# Fitting a nanobody to a helix-turn-helix regulator

A methionine, flexible and nonpolar, sits in a helix at the binding site of the target, a helix-turn-helix transcriptional regulator. The binder is a 120-residue nanobody with three recognition loops, CDR1, CDR2 and CDR3.

Target: MNIAQKLRAIRQSEGLTQAKFSEISGIALGTLKNYEGGHQDPGIQVVLQVTNAPQFQKYTLWLMTDKTAPEAGQIAPALAHSGPESTESNHSAKRIG

Starting binder: QLQLVESGGGLVQPGGSLRLSCEASGFTFSTLLSGWYRQAPGKQRELVAYILLGGNTNYADSVKGRFTISRDNAKNTVYLQMNSLRPEDTAIYYCAKIEFFGSSSVEEYWGKGTPVTVSS

Folding the sequences together gives this model.
Amino acid sequence: MNIAQKLRAIRQSEGLTQAKFSEISGIALGTLKNYEGGHQDPGIQVVLQVTNAPQFQKYTLWLMTDKTAPEAGQIAPALAHSGPESTESNHSAKRIG
Amino acid sequence: QLQLVESGGGLVQPGGSLRLSCEASGFTFSTLLSGWYRQAPGKQRELVAYILLGGNTNYADSVKGRFTISRDNAKNTVYLQMNSLRPEDTAIYYCAKIEFFGSSSVEEYWGKGTPVTVSS
């Protein structure tokens, strides 16, 4: 999923219209429609607007990394995560190097 | 080629304090997230704390109230202040950064880790 697709997944998982998501996140409605329509890509400031909203903060790690950390209150949207891994943290602790 | 170098680990008594540092060198684009992860022997690596570009923080439940993440943008350094240390905090601590590359590209960068031992 690209960032625009992930933003749509967050919106849909919260049961929000585009207008309500726009109000909560501060993203202009026309801009949000362009993201979800594939006409414009979200930039860094849009990502920060979403993750800084208290209602969406819980998706921050997933939005940026595809990972979750339930012990830190970091989850995926219900429609975006892949089945059994959503019940365990086995993907969040992979070692590098 | 962003490189992350952790320092400040070591041996400490229970109840003690350590301050971890992570200095970034090399080319960066836009750092969305800087964070600390840890891995104890025989366990999965877990998130400890992160700080977003906008300054918002997040902590694992097990460290809330004892650990504080902060950053110094002038030094390109992120810190983890660890207070009231416990034997269960014994782990290798890894610095991580998430970099944004234009419209949809995100990359993770990791340090080699700094060991922390809390002796009982």
């Amino acid at each position: 999923m690209n960032i625009a697709q992930k933003l749509r997944a967050i919106r849909q998982s919260e049961g929000l219209t585009q207008a309500k998501f726009s109000e909560i996140s501060g993203i202009a409605l026309g801009t949000l429609k362009n993201y979800e329509g594939g006409h414009q890509d979200p930039g860094i400031q849009v990502v920060l607007q979403v993750t800084n909203a208290p209602q969406f903060q819980k998706y921050t790690l997933w939005l940026m990394t595809d990972k979750t950390a339930p012990e830190a209150g970091q989850i995926a949207p219900a429609l975006a995560h892949s089945g059994p891994e959503s019940t365990e943290s086995n993907h969040s602790a992979k070692r590098i190097g | 080629q962003l490189q992350l170098v952790e320092s400040g680990g070591g041996l400490v008594q229970p109840g003690g304090s350590l301050r971890l540092s992570c200095e970034a060198s090399g080319f960066t684009f836009s750092t969305l997230l800087s964070g600390w992860y840890r891995q104890a022997p025989g366990k999965q690596r877990e998130l400890v704390a992160y700080i977003l570009l906008g300054g918002n923080t997040n902590y694992a439940d097990s460290v809330k109230g004892r650990f504080t993440i902060s950053r110094d943008n002038a030094k390109n350094t992120v810190y983890l202040q660890m207070n009231s240390l416990r034997p269960e905090d014994t782990a290798i601590y890894y610095c991580a950064k998430i970099e944004f590359f234009g419209s949809s590209s995100v990359e993770e960068y990791w340090g080699k880790g700094t060991p922390v031992t809390v002796s009982s």

All structures here are computed, and all effects on binding are predicted from them rather than measured. Numbering is sequential along each chain, not by an antibody scheme. Each candidate mutates the baseline, meaning the best binder so far.

## Gly54→Asp + Asn56→Tyr + Val106→Trp

In CDR2, Gly54 grazes target Leu48 and Asn56 hydrogen-bonds to target Asn52. In CDR3, Val106 brushes target Met64. Is this candidate expected to bind worse?

Yes, far worse. No reliable pose emerges. A new charge beside a leucine, or crowding by either ring, could be responsible.

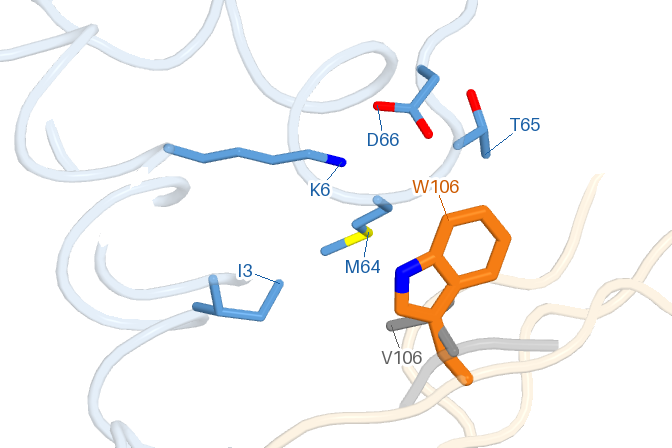
Val106→Trp near target Ile3, Met64 and Thr65, with the old side chain gray, the new one orange and target residues blue. Dashes in these pictures mark polar contacts in a single prediction; the description keeps to bonds found in a majority of the models.

## Leu52→Asn + Phe100→Leu

CDR2's Leu52 rests against target Thr60 and Met64, and CDR3's Phe100 covers target Gly43 and Ile44. How do these mutations alter recognition?

Predicted recognition worsens sharply, and the binder's placement becomes uncertain. Both may weaken nonpolar packing: asparagine brings a polar amide, and leucine lacks the ring's broad face.

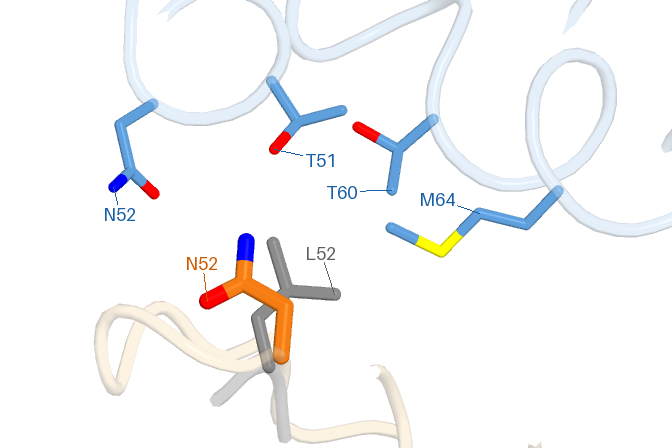
Binder Leu52→Asn beside target Thr51, Asn52, Thr60 and Met64.

## Leu53→Ile + Phe100→Leu

CDR2's Leu53 meets target Ile44 and Leu48, sharing Ile44 with binder Phe100. Does this pair favor or disfavor binding?

It strongly disfavors predicted binding, leaving no dependable pose. Both side chains stay hydrophobic, which suggests that shape matters around target Ile44.

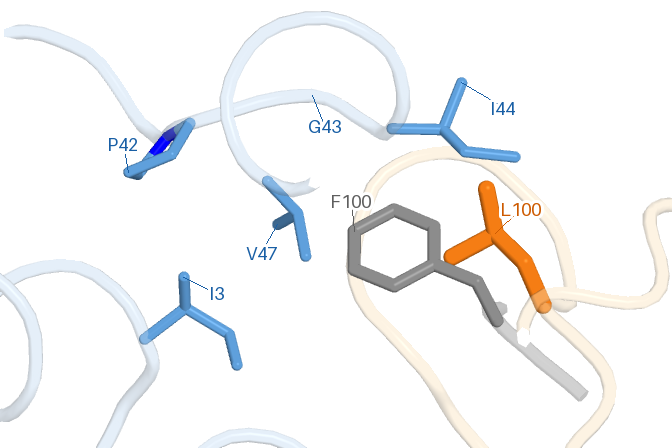
Phe100→Leu beside target Ile3, Gly43, Ile44 and Val47.

## Asn56→Ile + Glu108→Leu

Binder Asn56 bonds to target Asn52, while CDR3's Glu108 touches target Thr65 and forms a salt bridge with target Lys67. Is this a gain-of-affinity pair?

No, predicted affinity falls steeply. The complex is too uncertain to read, but neither hydrocarbon replacement can supply its predecessor's polar interaction.

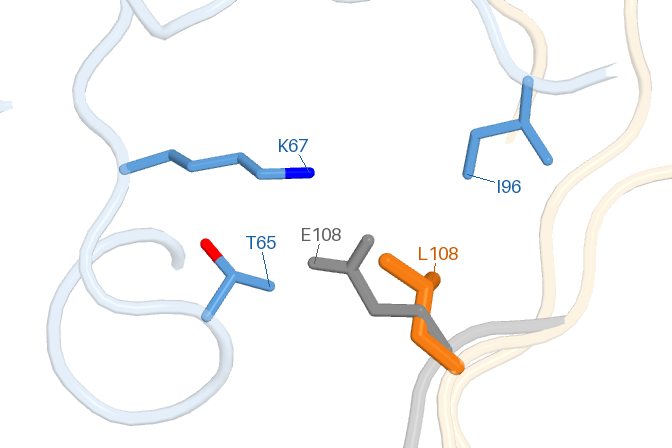
Glu108→Leu near target Thr65 and Lys67.

## Ser30→His + Val106→Met

CDR1's Ser30 only just reaches target Ile44, as binder Val106 does target Met64. Do these mutations make the association less stable?

No, the modelled association becomes more stable, and both enter the baseline. His30 leans on target Ile44, and Met106 nestles among target Ile3, Val47 and Met64. Binder Phe100 also gains target Ile3. The longer side chains probably cover nonpolar surface that the short ones miss, though their contributions cannot be separated.

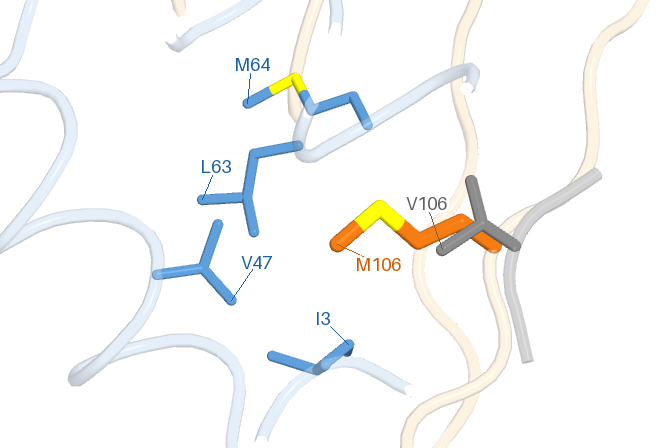
Val106→Met among target Ile3, Val47, Leu63 and Met64.

## Ile98→Leu + Glu108→Phe

Both CDR3 residues contact target Thr65, and Glu108 also pairs with target Lys67. Is this candidate predicted to bind worse?

Yes, much worse. Both replacements keep target Thr65, Leu98 adds target Met64, and binder Leu47 gains a backbone hydrogen bond to target Glu71. However, the salt bridge disappears, binder Leu33 leaves target Met64, and binder Phe100 leaves target Ile3. These losses apparently outweigh the gains.

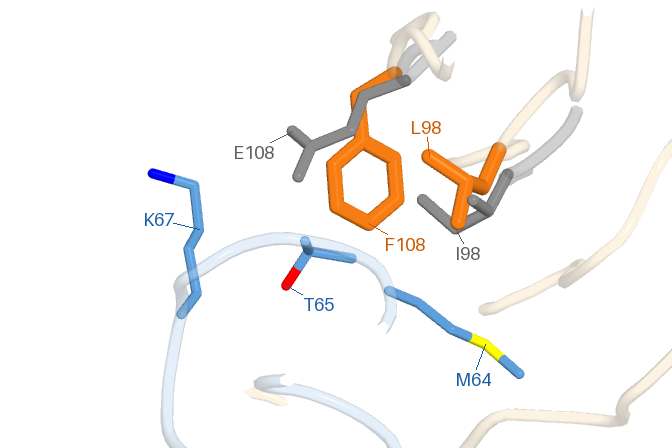
Ile98→Leu + Glu108→Phe with target Met64, Thr65 and Lys67.

## Met106→Val + Glu108→Ile

Binder Met106 spans target Ile3, Val47 and Met64, and Glu108 holds target Lys67. How does recognition change?

It is predicted to worsen greatly, with no settled pose. Valine probably gives up methionine's reach, and isoleucine offers the lysine no countercharge.

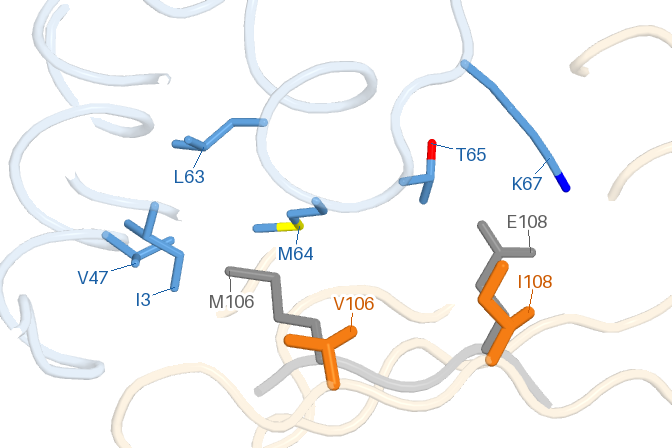
Met106→Val + Glu108→Ile near target Ile3, Val47, Met64 and Lys67.

## Leu52→Asp + Ser104→Thr

Binder Leu52 lies on target Thr60 and Met64, while CDR3's Ser104 skims target Ile3, Asp41 and Pro42. Is binding favored or disfavored?

Computed binding is heavily disfavored, and no trustworthy contacts remain. The cost of burying a carboxylate against methionine is a plausible cause, although threonine may contribute.

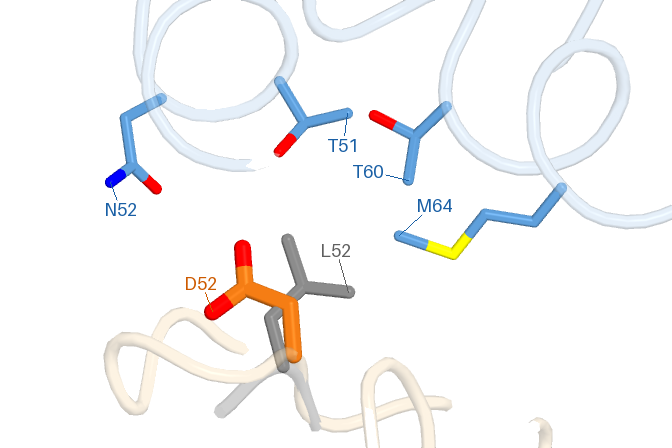
Binder Leu52→Asp beside target Thr51, Asn52, Thr60 and Met64.

## Leu32→Tyr + Phe100→Val + Ser104→Val

CDR1's Leu32 touches target Ile44, Leu48 and Met64. Binder Phe100 covers target Ile3, Gly43 and Ile44, with Ser104 grazing that same Ile3. Do these mutations gain affinity?

No, expected affinity drops sharply, and the pose is unresolved. Tyrosine may crowd one part of the nonpolar patch while Val100 underfills another.

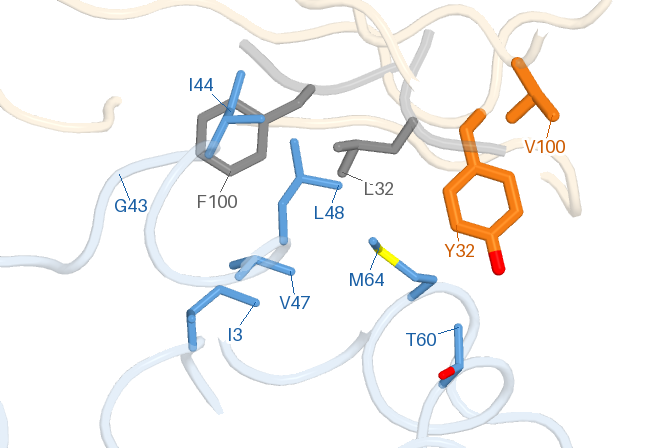
Leu32→Tyr + Phe100→Val with target Ile3, Ile44, Leu48 and Met64.

## His30→Leu + Phe100→Gly + Glu108→Leu

Binder His30 and Phe100 share target Ile44, and Glu108 bridges to target Lys67. Does the association become less stable?

Yes, it is predicted to be less stable. The binder adopts a different pose, in which Leu30 and Gly100 make no lasting contact and Leu108 meets target Gln45 and Leu48. Removing the rings and the charge probably releases the original arrangement.

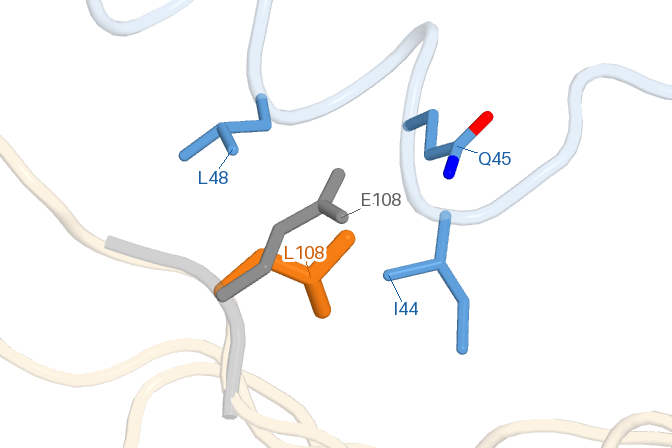
Glu108→Leu near target Ile44, Gln45 and Leu48, with the old binder overlaid on the new pose.

## Asn58→Lys + Phe100→Leu + Met106→Phe

CDR2's Asn58 hydrogen-bonds to the backbone of target Ala72, while binder Phe100 and Met106 converge on target Ile3. Should this candidate bind worse?

Yes, far worse in the prediction, with no convincing pose. A ring at 106 may not substitute for one at 100, and lysine may be too long for the backbone bond.

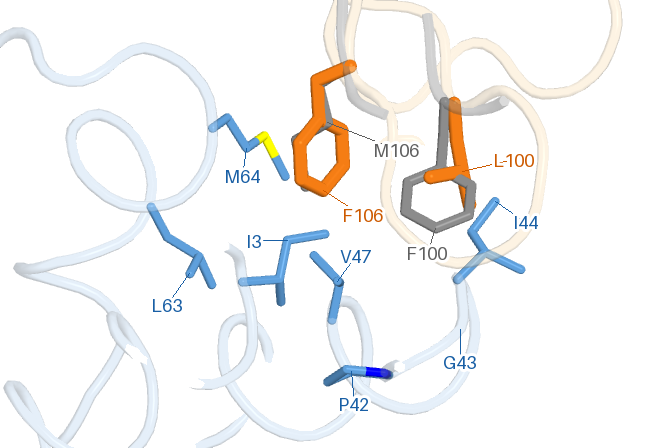
Phe100→Leu + Met106→Phe near target Ile3, Ile44, Val47 and Met64.

## Asn58→His + Phe100→Val + Met106→Ile

The same binder residues engage target Ala72 and the patch around target Ile3. How do these replacements alter recognition?

Modelled recognition deteriorates badly, and the interface is undefined. Valine and isoleucine branch close to the backbone and may fall short of the patch.

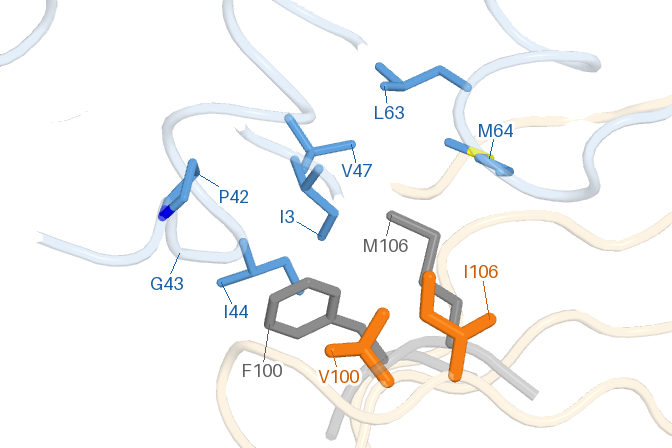
Phe100→Val + Met106→Ile near target Ile3, Ile44, Val47 and Met64.

## Ser34→Ala + Glu108→Asp

CDR1's Ser34 has no consistent target contact, whereas binder Glu108 reaches target Thr65 and Lys67. Does this pair favor or disfavor binding?

It strongly disfavors predicted binding, and no firm pose results. Aspartate keeps the charge but is one carbon shorter, so reach may matter. An effect of alanine on the binder's own structure is also possible.

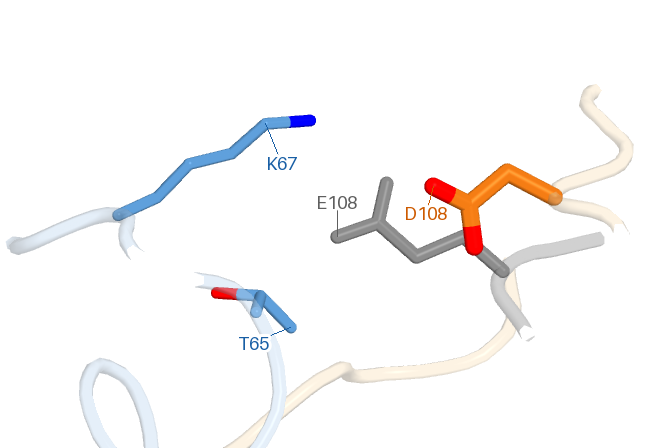
Glu108→Asp beside target Thr65 and Lys67.

## Tyr50→Leu + Asn56→Trp + Ile98→Thr

CDR2's Tyr50 touches target Thr60 and Gln74, hydrogen-bonding to the latter. Binder Asn56 bonds to target Asn52, and Ile98 rests on target Thr65. Is this a gain-of-affinity combination?

Yes, predicted affinity improves, and all three join the baseline. Trp56 lies against target Gln57 and Thr60 and hydrogen-bonds to that glutamine. Leu50 contacts target Leu61 and Gln74, Thr98 meets target Met64, and the binder's framework Tyr37 gains target Lys67. Tryptophan's broad ring and NH donor plausibly suit this partly polar surface, but no mutation is tested alone.

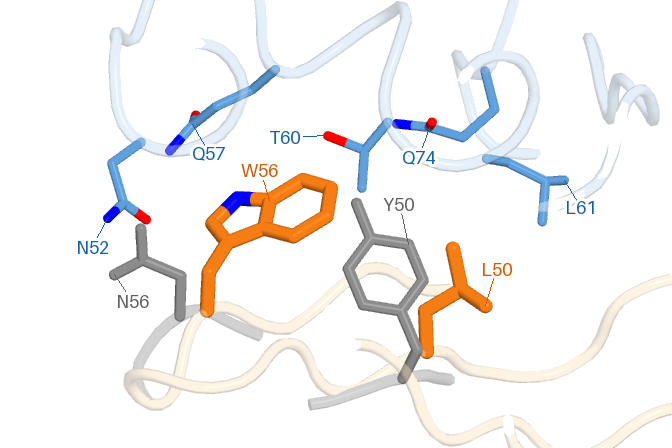
Tyr50→Leu + Asn56→Trp with target Gln57, Thr60, Leu61 and Gln74.

## Leu33→Phe + Thr98→Tyr + Glu108→Asp

CDR1's Leu33 and CDR3's Thr98 both touch target Met64, and binder Glu108 pairs with target Lys67. Is the association destabilized?

Yes, its computed stability falls greatly, with no clear placement. The rings may crowd the methionine, while the shorter acid may strain the salt bridge.

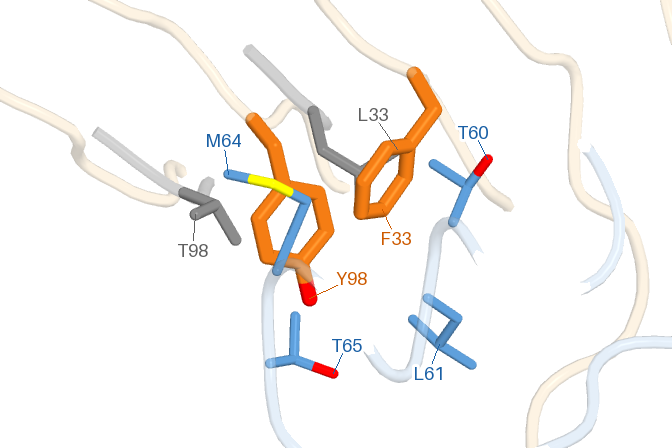
Leu33→Phe + Thr98→Tyr near target Thr60, Leu61, Met64 and Thr65.

## Trp56→Asn + Met106→Val

Binder Trp56 covers target Gln57 and Thr60, and Met106 reaches target Ile3, Val47 and Met64. With both starting residues restored, is binding expected to be worse?

Yes, far worse. Asn56 merely grazes target Thr51 and Gln57, as Val106 does target Ile3 and Met64. Binder Leu52 gains target Gln57, and binder Asn58 bonds to target Gln57 and Gln74. Yet binder Leu32, Tyr37 and Glu108 lose their packing against target Leu48, Lys67 and Thr65, respectively. One or both larger side chains seem to help seat the whole interface.

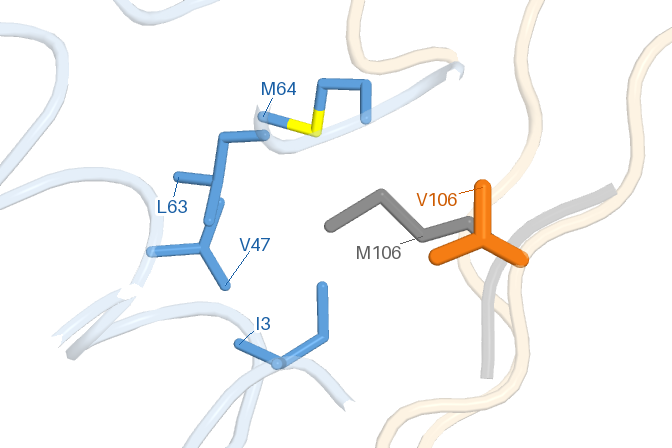
Met106→Val among target Ile3, Val47, Leu63 and Met64.

## Leu32→Gly + Trp56→His + Asn58→Met

Binder Leu32 contacts target Ile44, Leu48 and Met64; Trp56 engages target Gln57 and Thr60; Asn58 holds target Ala72 and Gln74. What happens to recognition?

Predicted recognition worsens severely, without a credible pose. Glycine and histidine probably sacrifice packing, and methionine cannot donate asparagine's hydrogen bond.

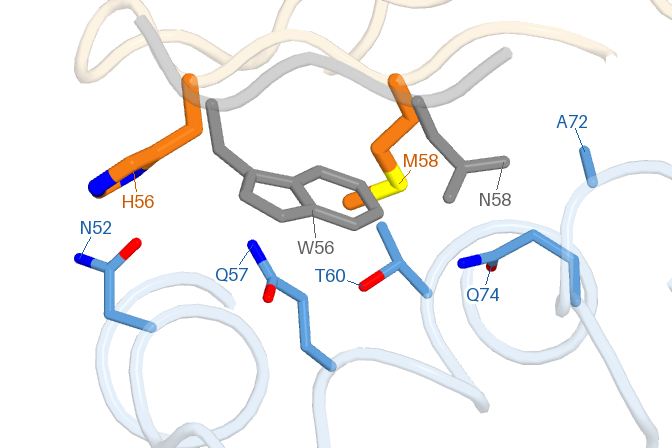
Trp56→His + Asn58→Met near target Gln57, Thr60, Ala72 and Gln74.

## Leu33→Phe + Ser104→Val + Ser105→Val

Binder Leu33 touches target Met64. In CDR3, Ser104 now contacts target Ile3 and bonds to the backbone of target Pro42, while Ser105 brushes target Ile3. Do these mutations favor or disfavor binding?

They greatly disfavor modelled binding, leaving the pose uncertain. Valine lacks the hydrogen-bonding hydroxyl, and phenylalanine may again be too bulky.

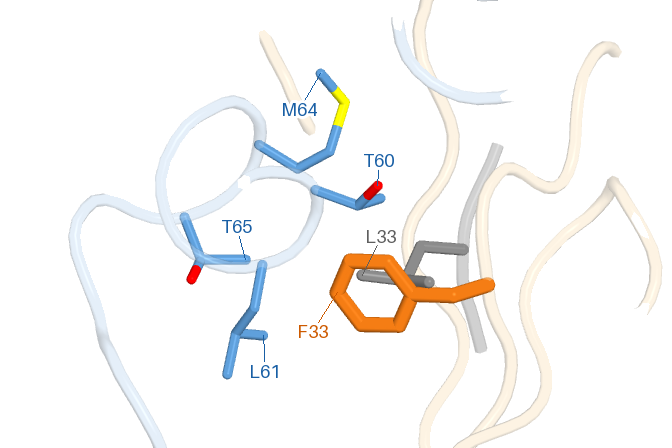
Leu33→Phe beside target Thr60, Leu61, Met64 and Thr65.

## Ser30→His + Tyr50→Leu + Asn56→Trp + Ile98→Thr + Val106→Met

The best design carries these five mutations. Its interface is confidently modelled, and its predicted binding is far better than the starting binder's.

Final binder: QLQLVESGGGLVQPGGSLRLSCEASGFTFHTLLSGWYRQAPGKQRELVALILLGGWTNYADSVKGRFTISRDNAKNTVYLQMNSLRPEDTAIYYCAKTEFFGSSSMEEYWGKGTPVTVSS

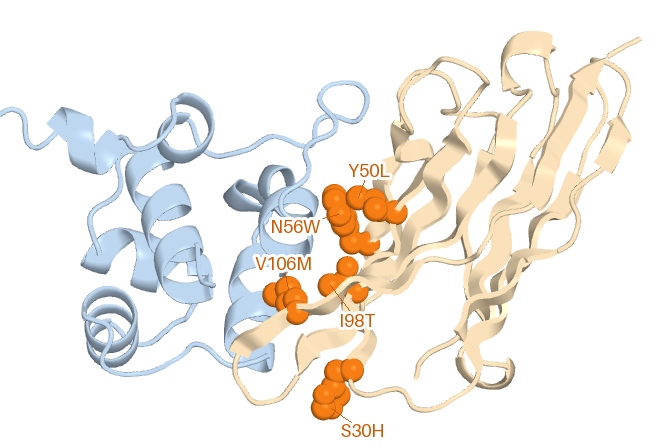
The final complex, with the target pale blue, the binder pale orange and the mutated side chains as orange spheres.

## What this target wants

The predictions favor closely fitted nonpolar cover over target Met64, Ile3, Ile44, Val47 and Leu48. The binder supplies it through leucines at 32, 33, 52 and 53, rings at 30 and 100, and a long, flexible methionine at 106. Nearby, the favored combination is tryptophan at 56 against target Gln57 and Thr60, with compact Leu50 and Thr98.

They also favor keeping the binder's polar links: Glu108 to target Lys67, and Asn58 and Ser104 to the target backbone.

Changes to avoid in the binder include shrinking Phe100, shortening or neutralizing Glu108, making position 52 polar, replacing Met106 with a branched side chain, and adding aromatic bulk around target Met64. Every candidate with such a change is predicted to fare worse, though each carries several mutations, so the preference at any single position remains an inference.